Substitutions in a nanobody designed against an acyl-CoA thioesterase

The starting design was a 115-residue nanobody (VHH) modelled against the helices and a strand edge of an acyl-CoA thioesterase from Gammaproteobacteria. All structures and binding effects were predicted by computation, not measured. Residues are numbered sequentially along each chain, not by an antibody scheme.

Target: MIELEATVEVLVAYHDCDPAGVVWHGNYLRYFDEARCVLLDKINYGYTEMEKAGHVWPVIDANVRYLKAVGFDEKIQVTARLEEYEYRLKLSYQVHNSAGALVTKGMTVQVAVNKETEEMCMGSPRVLFERLGIEYV

Starting design: QVQLQESGGGLVQAGGSLRLSCAVSGIAIINFRMYWYRQAPGKQRELVAIITPGGLTWYADSAKGRFTISRDNTKNTVYLQMDNLKPEDTAVYYCNAKDRSNDYWGQGTQVTVSS

Co-folded model of the target and the binder:
Amino acid sequence: MIELEATVEVLVAYHDCDPAGVVWHGNYLRYFDEARCVLLDKINYGYTEMEKAGHVWPVIDANVRYLKAVGFDEKIQVTARLEEYEYRLKLSYQVHNSAGALVTKGMTVQVAVNKETEEMCMGSPRVLFERLGIEYV
Amino acid sequence: QVQLQESGGGLVQAGGSLRLSCAVSGIAIINFRMYWYRQAPGKQRELVAIITPGGLTWYADSAKGRFTISRDNTKNTVYLQMDNLKPEDTAVYYCNAKDRSNDYWGQGTQVTVSS
């Protein structure tokens, strides 16, 4: 089992908040995207490297569950964790506030698409396994 | 022409502080992920800290609690504040800027921490 995760710290900006003074629910997807970029950078497989390898990786599924509101000027930690990689790139996300409470969680699924043919890959490209340090089968 | 210019390195005693700067020209850094890497002699380059376009930060375990990455988009500059420096922090420190399609590197600045 591969254990890969990245935790980023967010200081919630005023412009991240809705009129009720809490993080607008859609901004959690942006936080997830930024945390995912950091996770992928740890294995040198960010969007630049994906493109060089001939693939794009659209998000095909996303889920967010909001447990507790987060306000302006709060510090939160967003942890992205690799869950699945063999056929799809599935990540889970957990958001904790400064008190350590879980305030939001989520999930995304991405699929590799060949950039030239525009065809969805049946399994994840070999380069992903190489960057994870796993034998490709 | 894109240029990343690191500065602020030098010789410092253990326990001391340095502030590195990475001044960027030729692009606006606002939409770039900004990175600090370091490389000690005979070792592989290692990632030290990241700051995203949205201001989210990440630190390697060796840097947590001692180093602070920040950005000033109006000055097109990224900083690495390094406190409580240790001899093992001795390395050349590199600034790196990435977006979806681009990957730009600075030339590096030497940091030497004496015991």

In CDR1, R33 packed against target C37 and formed a salt bridge with target D41, to which binder Y35 was hydrogen-bonded. In CDR2, I50 and W58 covered target V38, with W58 also reaching K42. Binder T52 and the G54 backbone hydrogen-bonded to target E34, L56 lay against target V8, V10 and E34, and T57 paired backbone to backbone with the strand at target E9. In CDR3, D99 and R100 made backbone hydrogen bonds to target T48, and D103 sat near target E49.

All substitutions below are in the binder. Each candidate was made from and compared with the baseline, the best design up to that point.

(1) I50H with S101Y was predicted to impair binding severely, and no reliable pose emerged. I50 had rested on target V38, whereas S101 in CDR3 only grazed target T48 and E51. Polar histidine may suit the valine poorly, but the two effects were not separated.

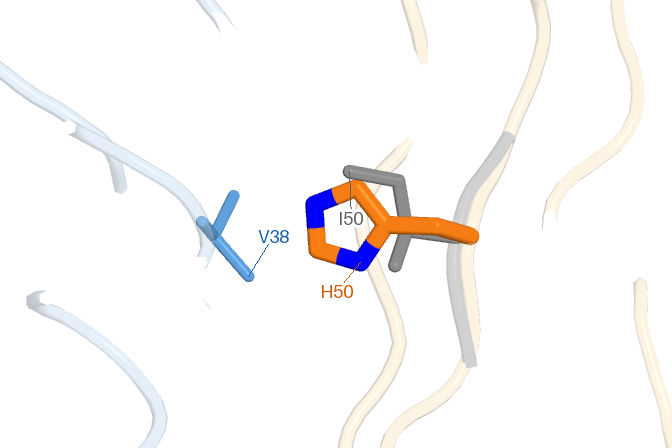
I50H near target V38, overlaid on the baseline pose; close-ups show old side chains in gray, new ones in orange and target residues in blue. Dashes in these pictures mark polar contacts in a single prediction; the text follows the consensus of the predictions, so the two can differ.

(2) D103V left predicted binding essentially unchanged. Valine removed a negative charge near target E49 and only brushed target T48, suggesting that the repulsion had cost little.

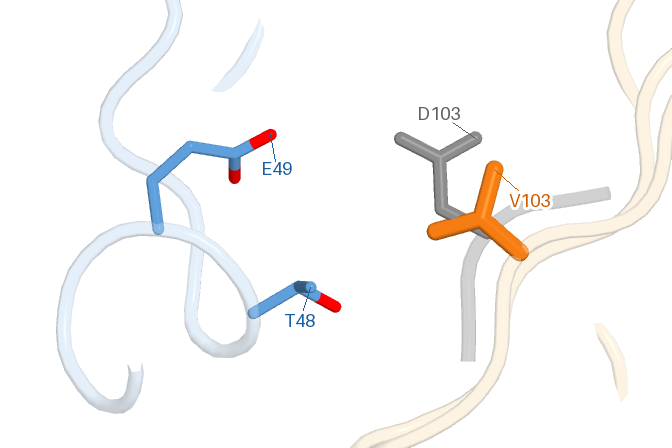
D103V with target T48 and E49.

(3) For R33K, the prediction was a severe impairment of binding. The complex could not be placed with confidence. Lysine kept the charge but, in this baseline, may have failed to reproduce the fit of arginine's flat guanidinium group at target C37 and D41.

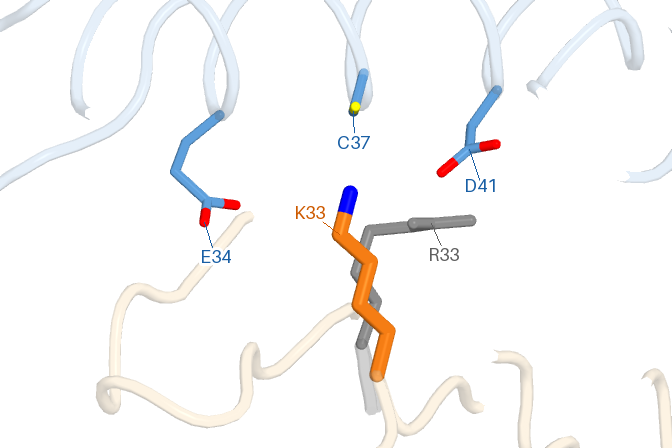
R33K with target E34, C37 and D41.

(4) G54H had no appreciable predicted effect on binding. Histidine kept the backbone hydrogen bond to target E34 and added packing and hydrogen bonds with target R30 and E34. These polar contacts perhaps only repaid the cost of displacing water.

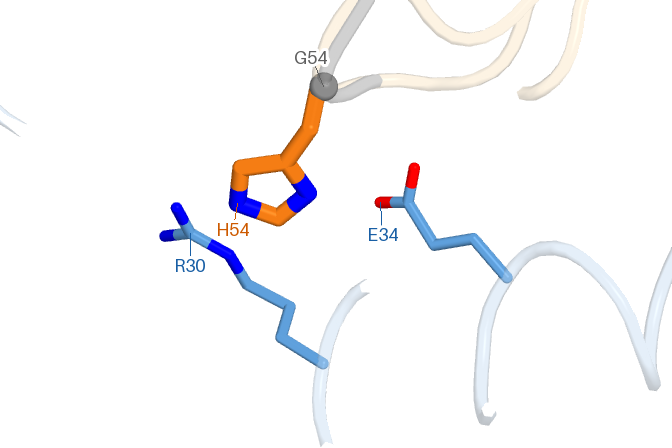
G54H with target R30 and E34.

(5) R100M was predicted to impair binding, and left the pose uncertain. R100 had bonded to target T48 through its backbone, which methionine shares, so that contact did not explain the loss.

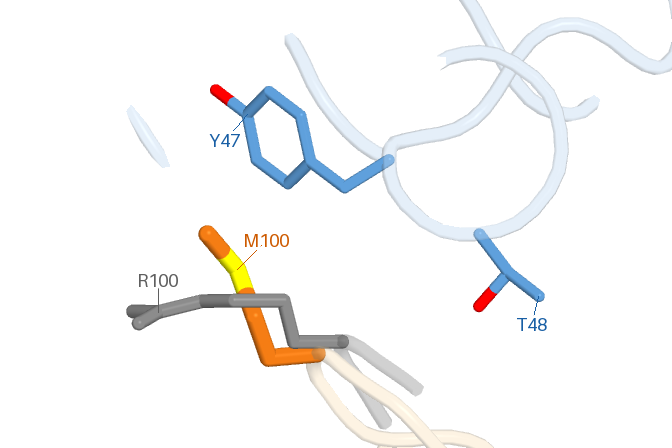
R100M with target Y47 and T48.

(6) Together, G54M and L56Y were predicted to impair binding greatly. No dependable pose remained. Because position 54 had accepted histidine, crowding by tyrosine where leucine met target V8, V10 and E34 was the likelier cause, though unproven.

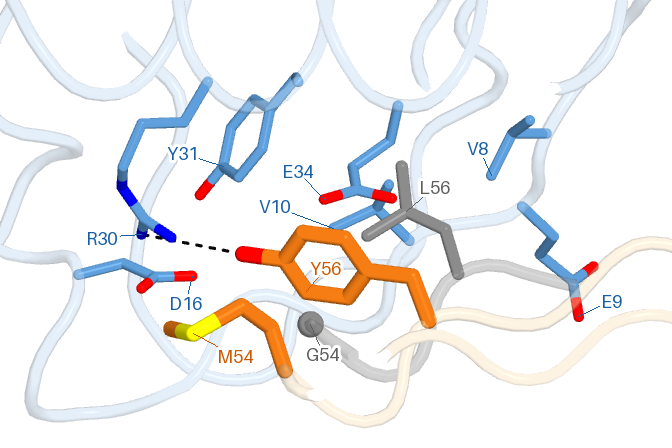
G54M and L56Y with target V8, E9, V10, D16, R30, Y31 and E34.

(7) R33S with Y35E was predicted to impair binding sharply and gave no trustworthy pose. Both original side chains had engaged target D41. Removing a positive charge and adding a negative one beside this aspartate plausibly created repulsion.

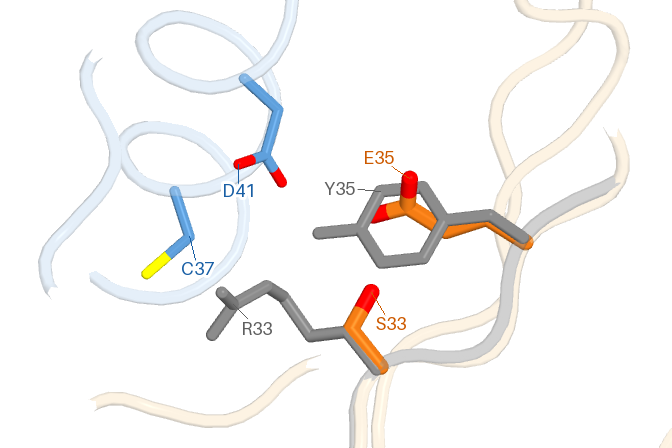
R33S and Y35E near target C37 and D41, overlaid on the baseline pose.

(8) Y35L with P53I was predicted to improve binding greatly and became the baseline. Leucine gave up tyrosine's hydrogen bond to target D41 but still packed against it. I53 in CDR2 grazed target E34, where proline had made no stable contact, and binder framework residue L47 gained packing on target K42. The smaller residue at 35 may have allowed closer seating, but neither substitution was tested alone.

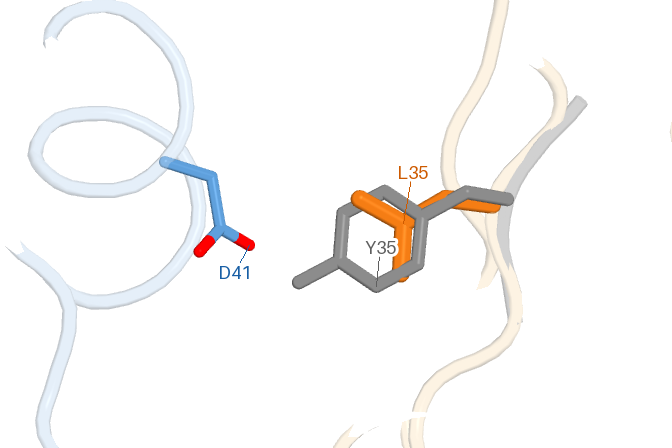
Y35L with target D41.

(9) With S101R, predicted binding stayed about the same. Arginine replaced serine's faint contacts with a salt bridge to target E51. Such pairs often contribute little at an interface edge, where water competes for both charges.

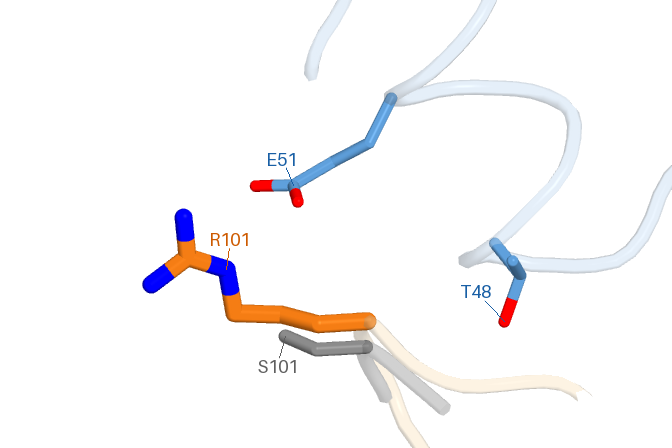
S101R with target T48 and E51.

(10) R33N with D103E made little difference to predicted binding. N33 lost the salt bridge to target D41 and merely grazed target C37, while E103 kept a negative charge near target E49. The backbone bonds from binder D99 and R100 to target T48 also disappeared. However, binder K98 in CDR3 formed its own salt bridge with target D41, which may have compensated.

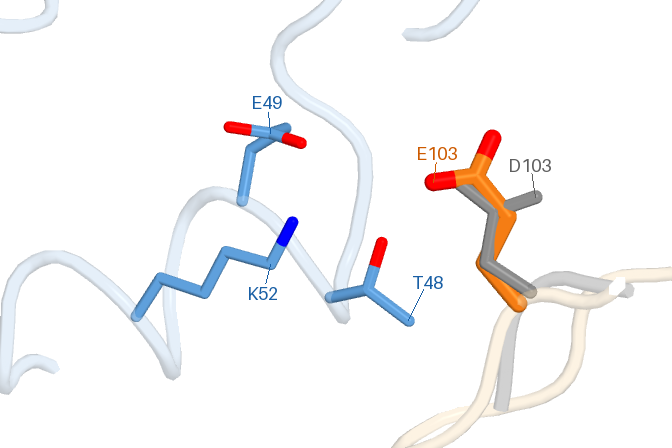
D103E with target T48, E49 and K52.

(11) L56R was predicted to impair binding heavily. Leucine had packed against target V8, V10, Y31 and E34; arginine only skimmed target E9, and the backbone bond from binder G54 to target E34 was lost. The long, charged side chain apparently fitted this largely nonpolar site poorly and disturbed the loop.

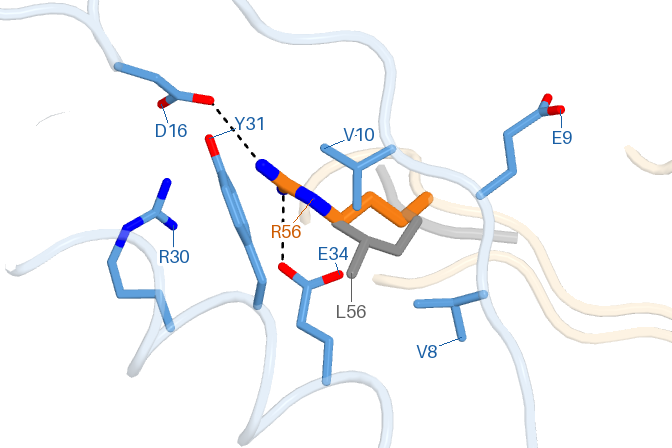
L56R with target V8, E9, V10, D16, R30, Y31 and E34.

(12) G55R was predicted to improve binding and was carried forward. Glycine had lightly touched target E34, and arginine made only marginal contact with target E9 and E34, while binder R33 regained packing on target C37. Longer-range attraction to the glutamates may have helped, since the direct contacts explained little.

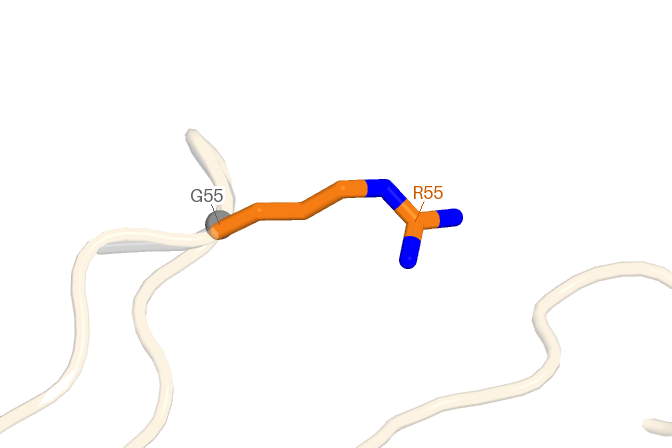
Close-up of G55R, with no target residue near enough to be drawn.

(13) W58Y, an aromatic exchange in CDR2, was predicted to impair binding. Tyrosine still lay against target V38 and K42, but binder L47 lost the packing it had by then acquired on target D41. Tryptophan's larger ring probably covered this helical surface better and supported its neighbors.

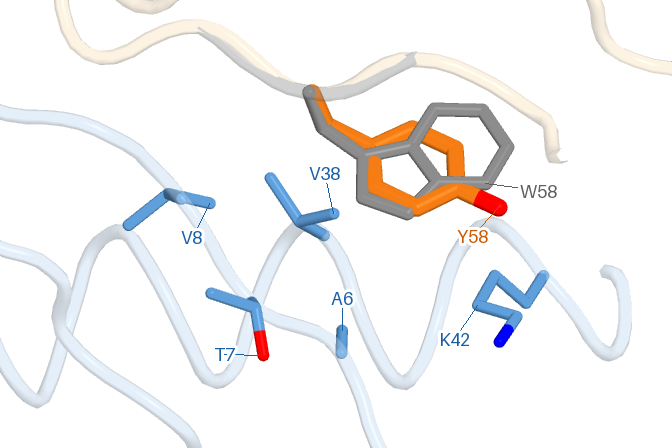
W58Y with target A6, T7, V8, V38 and K42.

(14) L56G was predicted to improve binding substantially and became the new baseline. Leucine's packing on target V8, V10, Y31 and E34 gave way to slight contact with target V8, E9 and V10, and binder K98 gained packing on target D41. Removing the side chain may have relieved crowding or backbone strain next to the strand pairing at binder T57.

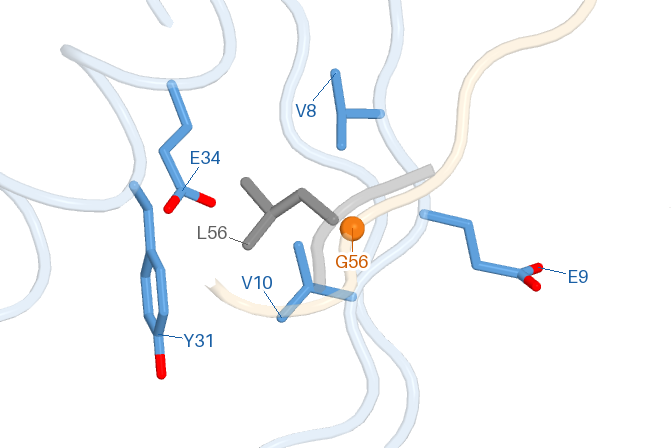
L56G with target V8, E9, V10, Y31 and E34.

(15) I53P with R100Y was predicted neither to improve nor to impair binding appreciably. The restored proline grazed target E34 as isoleucine had. In this baseline, R100 formed a salt bridge with target D33 and packed against target Y47; tyrosine kept the packing and supplied a hydrogen bond instead. Either side chain thus seemed able to offer both a flat surface and a polar group.

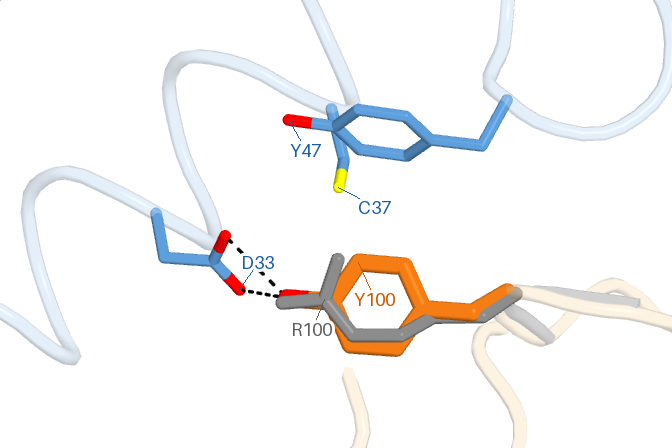
R100Y with target D33, C37 and Y47.

(16) A large predicted impairment of binding followed W58P with R100W. No credible pose was obtained. Proline removed the ring covering target V38 and K42 and may have distorted the backbone beside binder T57, while tryptophan could not retain the salt bridge to target D33. Candidate 13 pointed toward position 58, without isolating it here.

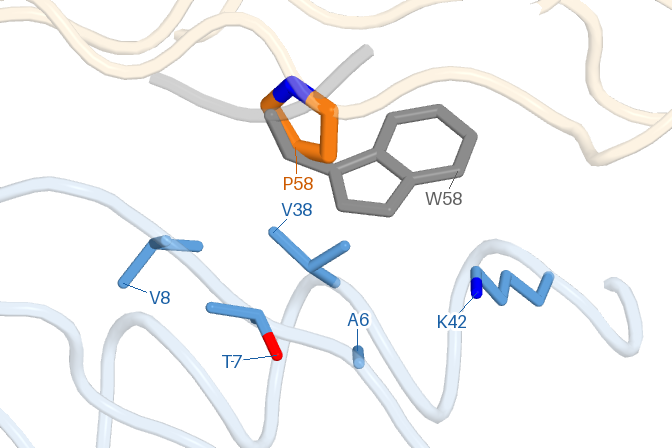
W58P with target A6, T7, V8, V38 and K42.

(17) G56F was predicted to impair binding severely. Phenylalanine restored the packing on target V8, V10, Y31 and E34 that glycine lacked, but packing was lost between binder T52 and target E34 and between binder K98 and target D41. Filling this site apparently kept other parts of the interface from settling.

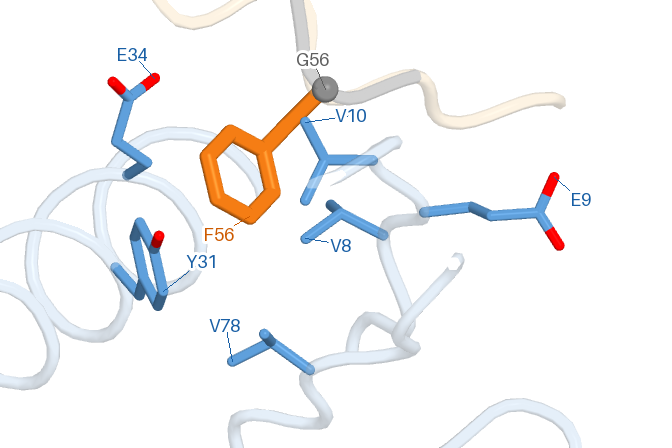
G56F with target V8, E9, V10, Y31, E34 and V78.

The best design overall was candidate 14, carrying Y35L, P53I, G55R and L56G. Its interface was modelled confidently, and it was predicted to bind far better than the starting design.

Final design: QVQLQESGGGLVQAGGSLRLSCAVSGIAIINFRMLWYRQAPGKQRELVAIITIGRGTWYADSAKGRFTISRDNTKNTVYLQMDNLKPEDTAVYYCNAKDRSNDYWGQGTQVTVSS

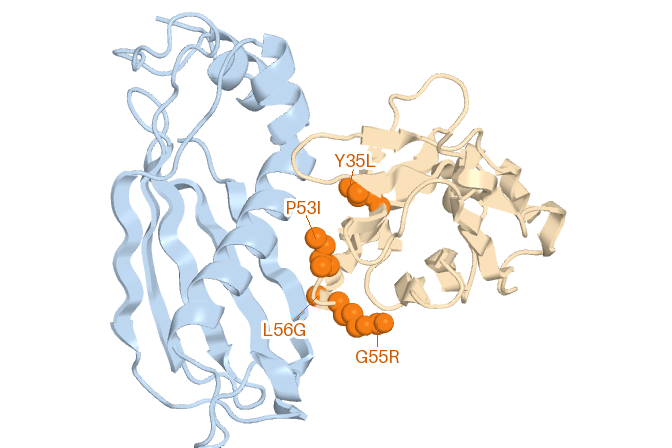
The final complex, with the target in pale blue, the binder in pale orange and side chains that differ from the start as orange spheres.

Overall, the predictions favored close nonpolar packing over target V38, D41 and K42, supplied by binder L35, L47, I50 and W58, with tryptophan preferred to tyrosine at 58. Target D41 appeared to want a positive partner, normally binder R33; lysine at 33 was disfavored, though asparagine was tolerated when binder K98 took over. Binder T52, G54 and T57 provided the hydrogen bonds to target E34 and the strand at E9. In that loop, the predictions favored arginine at 55 and glycine at 56. At binder position 100, arginine or tyrosine suited target D33 and Y47.

The predictions argued against bulky side chains at binder position 56 and methionine at 100 and, less conclusively because they came in pairs, against glutamate at 35, histidine at 50 and proline at 58. Extra polar contacts from 54 or 101, and removal of the charge at 103, brought no predicted gain.